Interviewer: The target is a BrnT family toxin from Mycobacteriaceae: MAMIWDTDRDEHLARHGVTIAQAEEALADPDRVVFIPDYKSKSGRSIRTIGFSSSFGDVLAVFTVQFEGDVYGLTAFRADKRDRGHYIEGGY

The starting binder is a nanobody, numbered sequentially rather than by an antibody scheme: QLQLVESGGGLVQAGGSMRLSCAASRNIRNSIVGWHRQAPGKQRELVAKILIDSTYYADSVKGRFTISRDNTKNTVYLQMNSLKVEDTAVYYCAARDLITGQDYWGQGTQVTVSS

Structure prediction before any mutation:
Amino acid sequence: MAMIWDTDRDEHLARHGVTIAQAEEALADPDRVVFIPDYKSKSGRSIRTIGFSSSFGDVLAVFTVQFEGDVYGLTAFRADKRDRGHYIEGGY
Amino acid sequence: QLQLVESGGGLVQAGGSMRLSCAASRNIRNSIVGWHRQAPGKQRELVAKILIDSTYYADSVKGRFTISRDNTKNTVYLQMNSLKVEDTAVYYCAARDLITGQDYWGQGTQVTVSS
């Protein structure tokens, strides 16, 4: 299973002030909170991961989807109050 | 290295209020900072924690305690209202640095609630 970011994703994330590397830091956070599926997903296919990115300096919400054995990165942005709340409730 | 120093503990009558302070030796923006307490003969328990502007409270203190922070002073506060005898404990400030994963603890401050 591989993580794939399509060629337009770095520009898309940049609109939120986020790099692909920062999103991957959040995905790798041992204290991350994962919603499968994302609770706002209309398709029922997207996954929401809430994790801390050290290079970003805050908690991110990162969105992925699994398709044909691979994981595709969709978008990422700074976690809102609801998602930061989910993160602080877990962990420490 | 991060040092945490608690202050503000003491003796208070039931129904009273008290504010605890936790002064950090450096910026704690990238840390979850919380208050834990340990009553005699009991295990240490989480009371409240804060990350940036998000907070979490133990059920036993919801509506009575408020955690907040002052970014300009690297200080986290615990405002304790409507105190009960069962709130009597040593209160510890703790932080988890989210960059390094390291935990830091203060030495604690005694809170005693008398009836």

Where do they meet?

Designer: The site spans a target helix carrying R84, Y87, I88 and E89, strand residues including F52 and D58, and loop residues including D31 and Y92. Every structure and binding change here is a computational prediction, not a measurement. Each mutant is compared with its parent, the best design so far.

Interviewer: Binder I32 rests against target I88 and Y92, while binder K49 hydrogen-bonds to their backbones. Does I32M+K49M weaken the interaction?

Designer: Yes, the predicted interaction weakens sharply, and no reliable pose emerges. Methionine cannot replace lysine's hydrogen bonds, a plausible cause, but either mutation could be responsible.

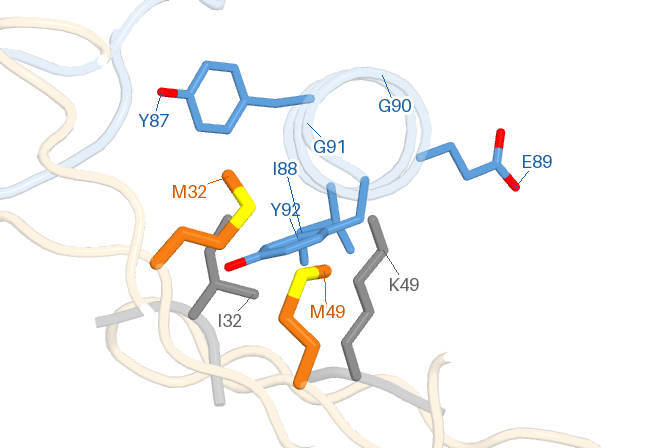
I32M+K49M is shown near target I88 and Y92, with old side chains gray, new ones orange and target residues blue. Each close-up shows one of several predicted models, with close polar atoms joined by dashes; the text follows the consensus of the predictions, so the two can differ.

Interviewer: Binder N30 touches target F52, and binder I32 touches target I88 and Y92. Rate N30S+I32L: helps, hurts, or neutral?

Designer: It hurts predicted binding. The placement becomes uncertain, so contacts cannot show whether the shorter serine or leucine's different branching matters.

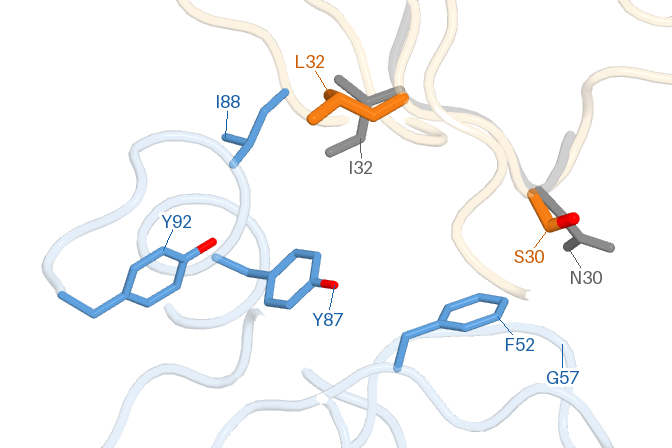
N30S+I32L is shown with target F52, I88 and Y92.

Interviewer: Binder A94, in CDR3, only grazes target Y92. What happens to binding with A94V?

Designer: It is predicted to stay put, and the parent is kept. Valine makes no lasting target contact, suggesting a peripheral position.

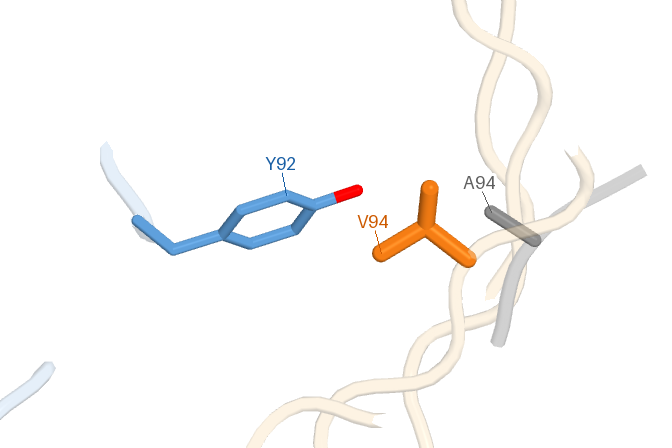
A94V is shown with target Y92.

Interviewer: In the binder's CDR2, D53 forms a salt bridge with target R84, and S54 leans on that arginine. Does D53Y+S54I weaken the interaction?

Designer: Yes, severely in the prediction, which yields no trustworthy pose. Removing the negative charge may be the cause, though isoleucine's share is unknown.

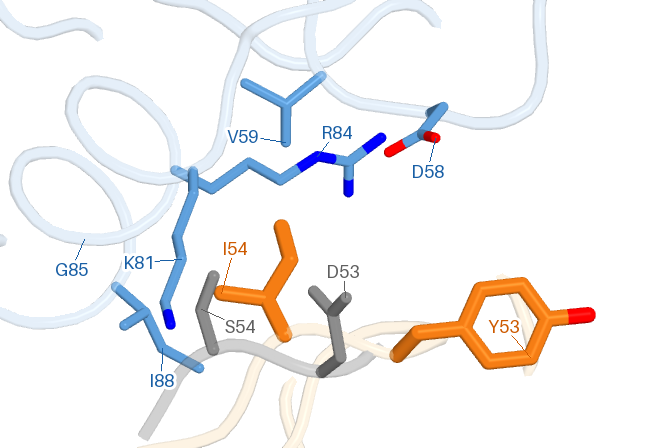
D53Y+S54I is shown with target V59, R84 and I88.

Interviewer: Binder N30 contacts target F52, while binder D103 just brushes target Y92. How do you rate N30Y+D103N?

Designer: It helps predicted binding and becomes the parent. Tyrosine reaches target G57 as well as F52, while binder N103 still only brushes target Y92. Broader contact or the removed charge might contribute; neither mutation can take sole credit.

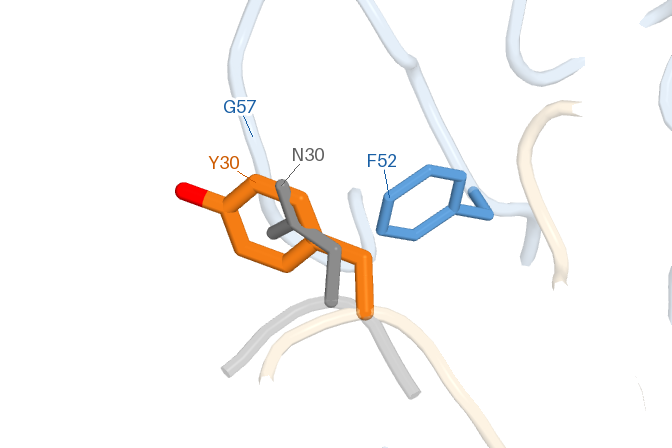
N30Y is shown with target F52 and G57.

Interviewer: Binder Y30 now covers target F52 and G57, and binder L98 meets target F52 and Y87. What happens with Y30L+L98G?

Designer: Computed binding falls steeply, without a dependable pose. Both mutations alter the packing around target F52, which may leave that ring poorly covered.

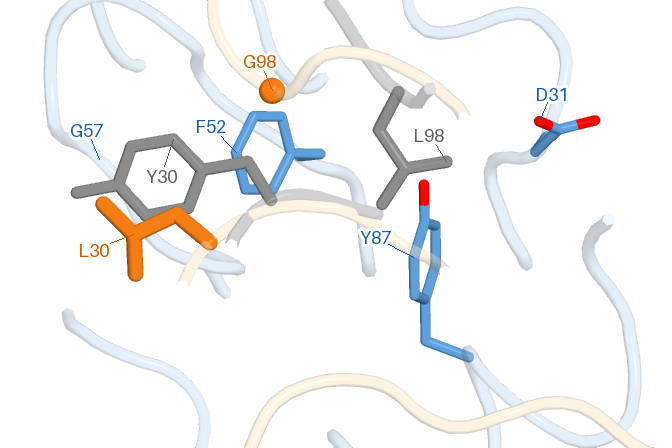
Y30L+L98G is shown with target F52, G57 and Y87.

Interviewer: Does L98G alone, replacing the leucine against target F52 and Y87, weaken the interaction?

Designer: Yes, it suffices for a large predicted loss, again with no settled pose. Glycine removes a hydrophobic side chain from an aromatic patch and may also loosen CDR3.

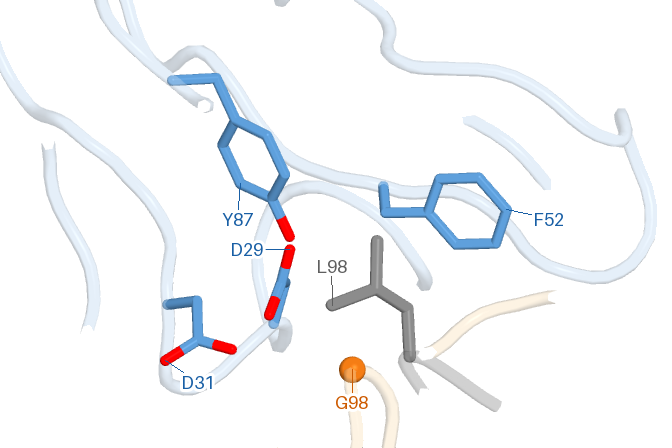
L98G is shown with target D31, F52 and Y87.

Interviewer: Binder L51 lies against target Y87 and I88, and binder D53 pairs with target R84. Rate L51I+D53Y.

Designer: It hurts badly in the prediction, leaving the pose unresolved. The lost charge pair is a suspect, although isoleucine could also fit the helix poorly.

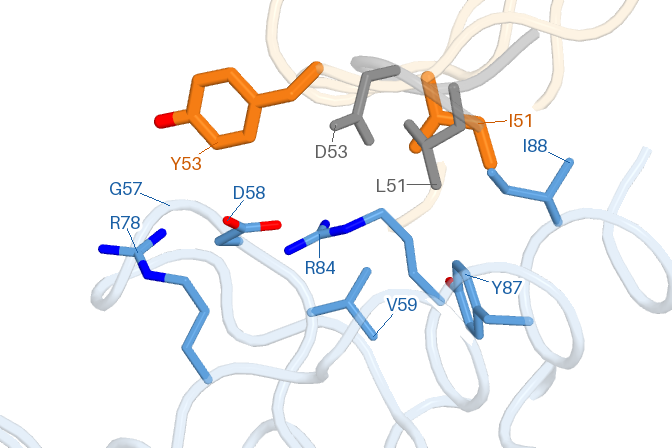
L51I+D53Y is shown with target R84, Y87 and I88.

Interviewer: In this parent, binder S54 touches target R84 and I88. What happens to binding with S54D?

Designer: It is expected to go up, and this mutant becomes the parent. Aspartate gives up target I88 but stays against R84 and adds a salt bridge to it, which probably explains the gain.

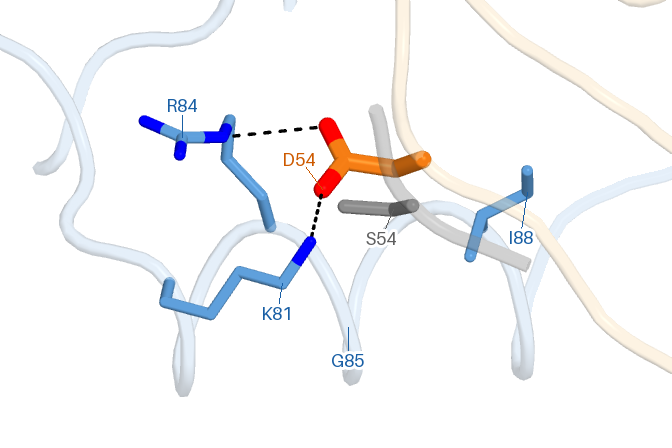
S54D is shown with target K81, R84 and I88.

Interviewer: Binder D54 now has that contact and salt bridge with target R84. Does D54M weaken the interaction?

Designer: No, the modelled interaction tightens, making this the parent. Methionine lies across target V59, R84 and I88. Burying this largely nonpolar patch apparently outweighs a second salt bridge, with binder D53 still supplying the first.

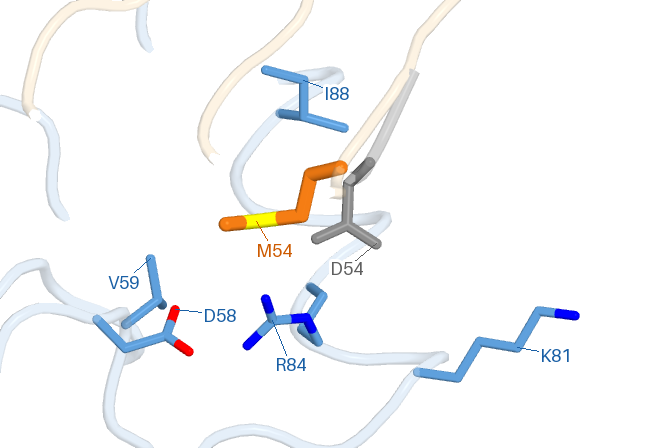
D54M is shown with target V59, R84 and I88.

Interviewer: Rate D53E, at the binder aspartate paired with target R84.

Designer: It hurts predicted binding. Glutamate keeps the salt bridge, so the contacts don't explain the loss. Its extra methylene may make the geometry less comfortable.

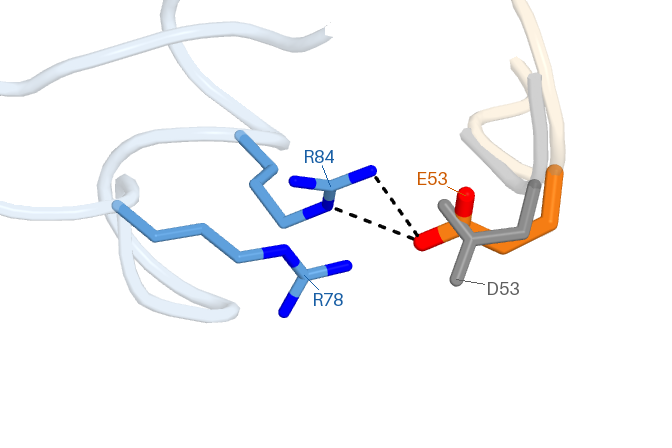
D53E is shown with target R78 and R84.

Interviewer: Binder M54 spans target V59, R84 and I88. What happens with M54F?

Designer: Predicted binding drops a long way. Phenylalanine retains only target R84, although binder N103 gains contact with target Y92. A rigid ring probably cannot follow the surface as flexible methionine does.

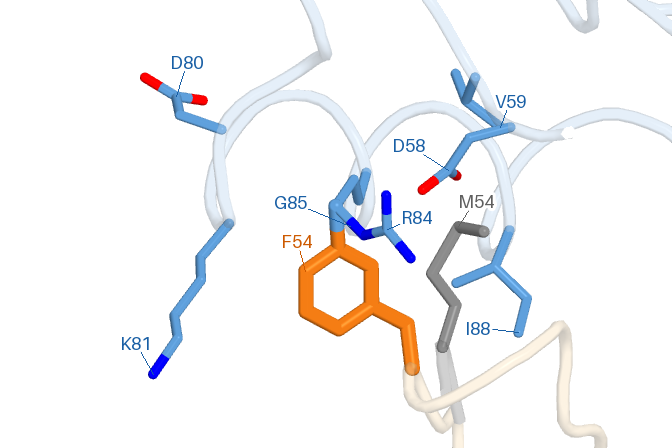
M54F is shown with target V59, R84 and I88.

Interviewer: Does D53Y alone, replacing the salt-bridge partner of target R84, weaken the interaction?

Designer: Yes, the computed loss is large, and no credible pose remains. Tyrosine is bulky and uncharged. Together with D53E, this suggests the position needs both a negative charge and a short reach.

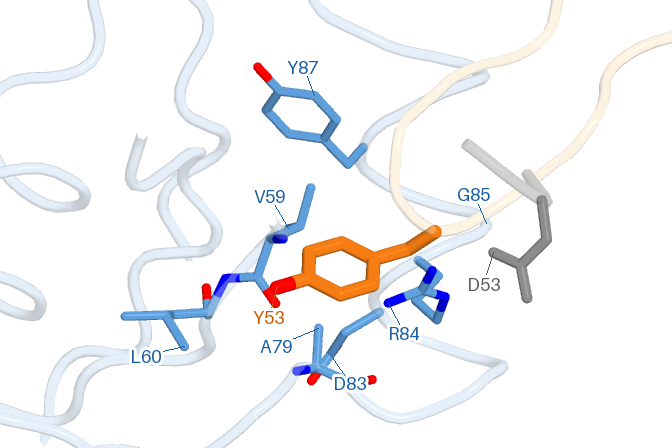
D53Y is laid onto the parent's pose, with target V59, R84 and Y87.

Interviewer: Binder I32 now rests on target Y92, and binder Y56 on target I88 and E89. Is I32A+Y56W helpful, harmful or neutral?

Designer: Very harmful, by the prediction. Alanine scarcely reaches target Y92, tryptophan keeps both of tyrosine's partners, and binder R96 loses its packing against target D31. Thinner cover over target Y92 may matter, but so may tryptophan's bulk.

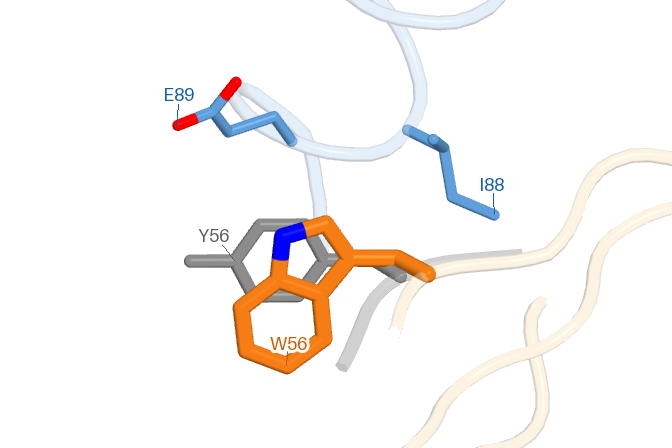
Y56W is shown with target I88 and E89.

Interviewer: Binder I32 contacts target Y92, whereas binder I50 hardly meets target I88. What happens with I32L+I50G?

Designer: Binding is predicted to go down. Both positions keep much the same contacts, and binder N103 gains one with target Y92, so the interface offers no clear explanation. Glycine might weaken the support beneath CDR2.

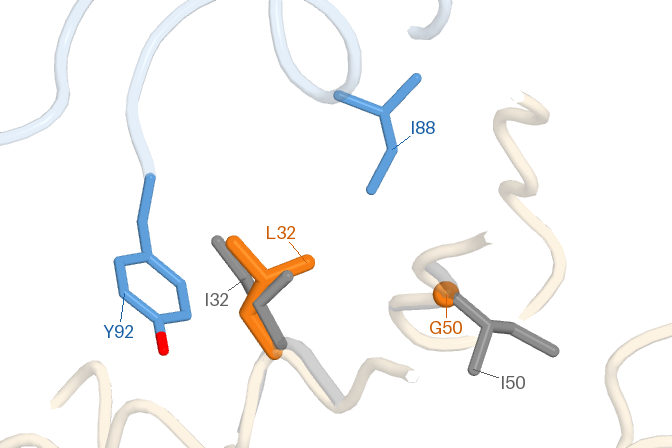
I32L+I50G is shown with target I88 and Y92.

Interviewer: Binder K49 presses against target I88 and hydrogen-bonds to the backbones of target I88 and Y92. Does K49V weaken the interaction?

Designer: Yes, greatly, in the model. Valine touches both residues but loses those bonds. The interface also shifts: binder G34 gains a backbone hydrogen bond to target Y92, and binder L46 and L51 meet target Y92 and I88, respectively. Meanwhile, binder M54 leaves target V59, and binder R96 stops packing against target D31. The new contacts apparently cannot replace lysine's anchoring.

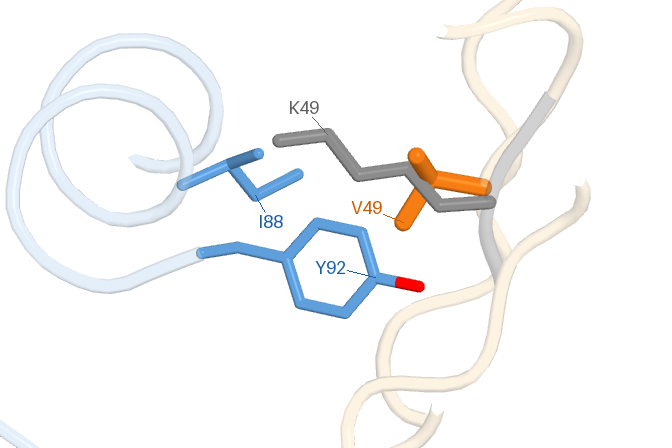
K49V is shown with target I88 and Y92, the old binder laid onto the new pose.

Interviewer: Binder Y30 sits against target F52 and G57. Rate Y30A.

Designer: Neutral for predicted binding, so the parent stays. Alanine still touches target F52, and binder R29 gains a hydrogen bond to the backbone of target G57. The ring seems dispensable, perhaps because that bond compensates.

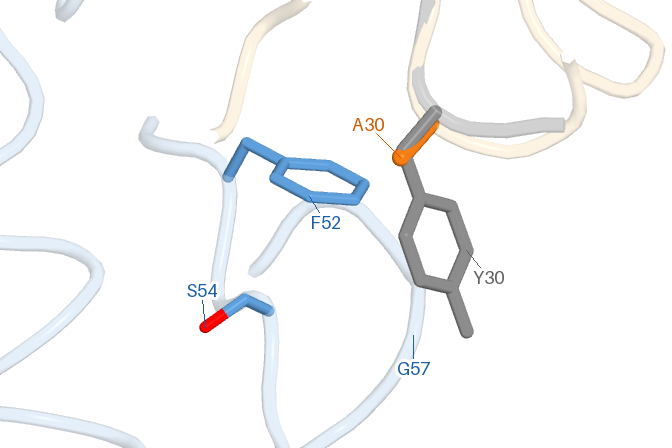
Y30A is shown with target F52, S54 and G57.

Interviewer: Which design comes out best overall?

Designer: The one carrying N30Y+S54M+D103N. It is predicted to bind far better than the start, with moderate confidence in its interface. Its sequence is: QLQLVESGGGLVQAGGSMRLSCAASRNIRYSIVGWHRQAPGKQRELVAKILIDMTYYADSVKGRFTISRDNTKNTVYLQMNSLKVEDTAVYYCAARDLITGQNYWGQGTQVTVSS

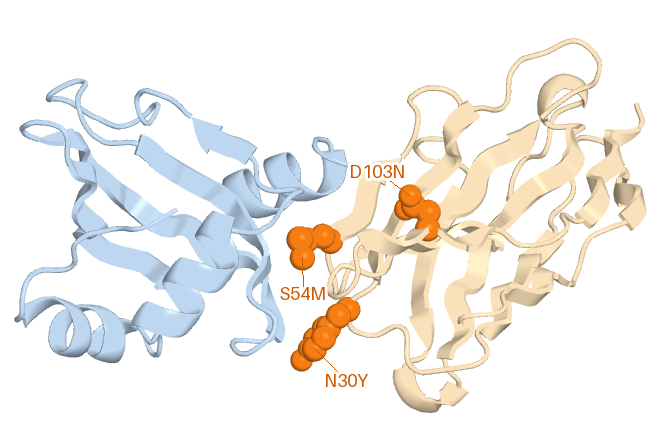
The final complex shows the target in pale blue and the binder in pale orange, with the N30Y+S54M+D103N side chains as orange spheres.

Interviewer: What does this target want from a binder?

Designer: Around the target helix, the predictions favor lysine at binder position 49 for the backbones of target I88 and Y92, aspartate at 53 for target R84, and flexible, nonpolar methionine at 54 across target V59, R84 and I88. They also favor leucine at binder position 98 against target F52.

Binder I32 looks worth keeping against target Y92, though it only changes alongside other mutations. Binder R96 forms a salt bridge with target D31, but its importance is untested. Binder position 30 accepts tyrosine or alanine, and 94 alanine or valine.

The predictions argue against removing the binder's hydrogen-bond donor at 49, lengthening or replacing the acid at 53, putting phenylalanine at 54, or stripping the side chain from 98.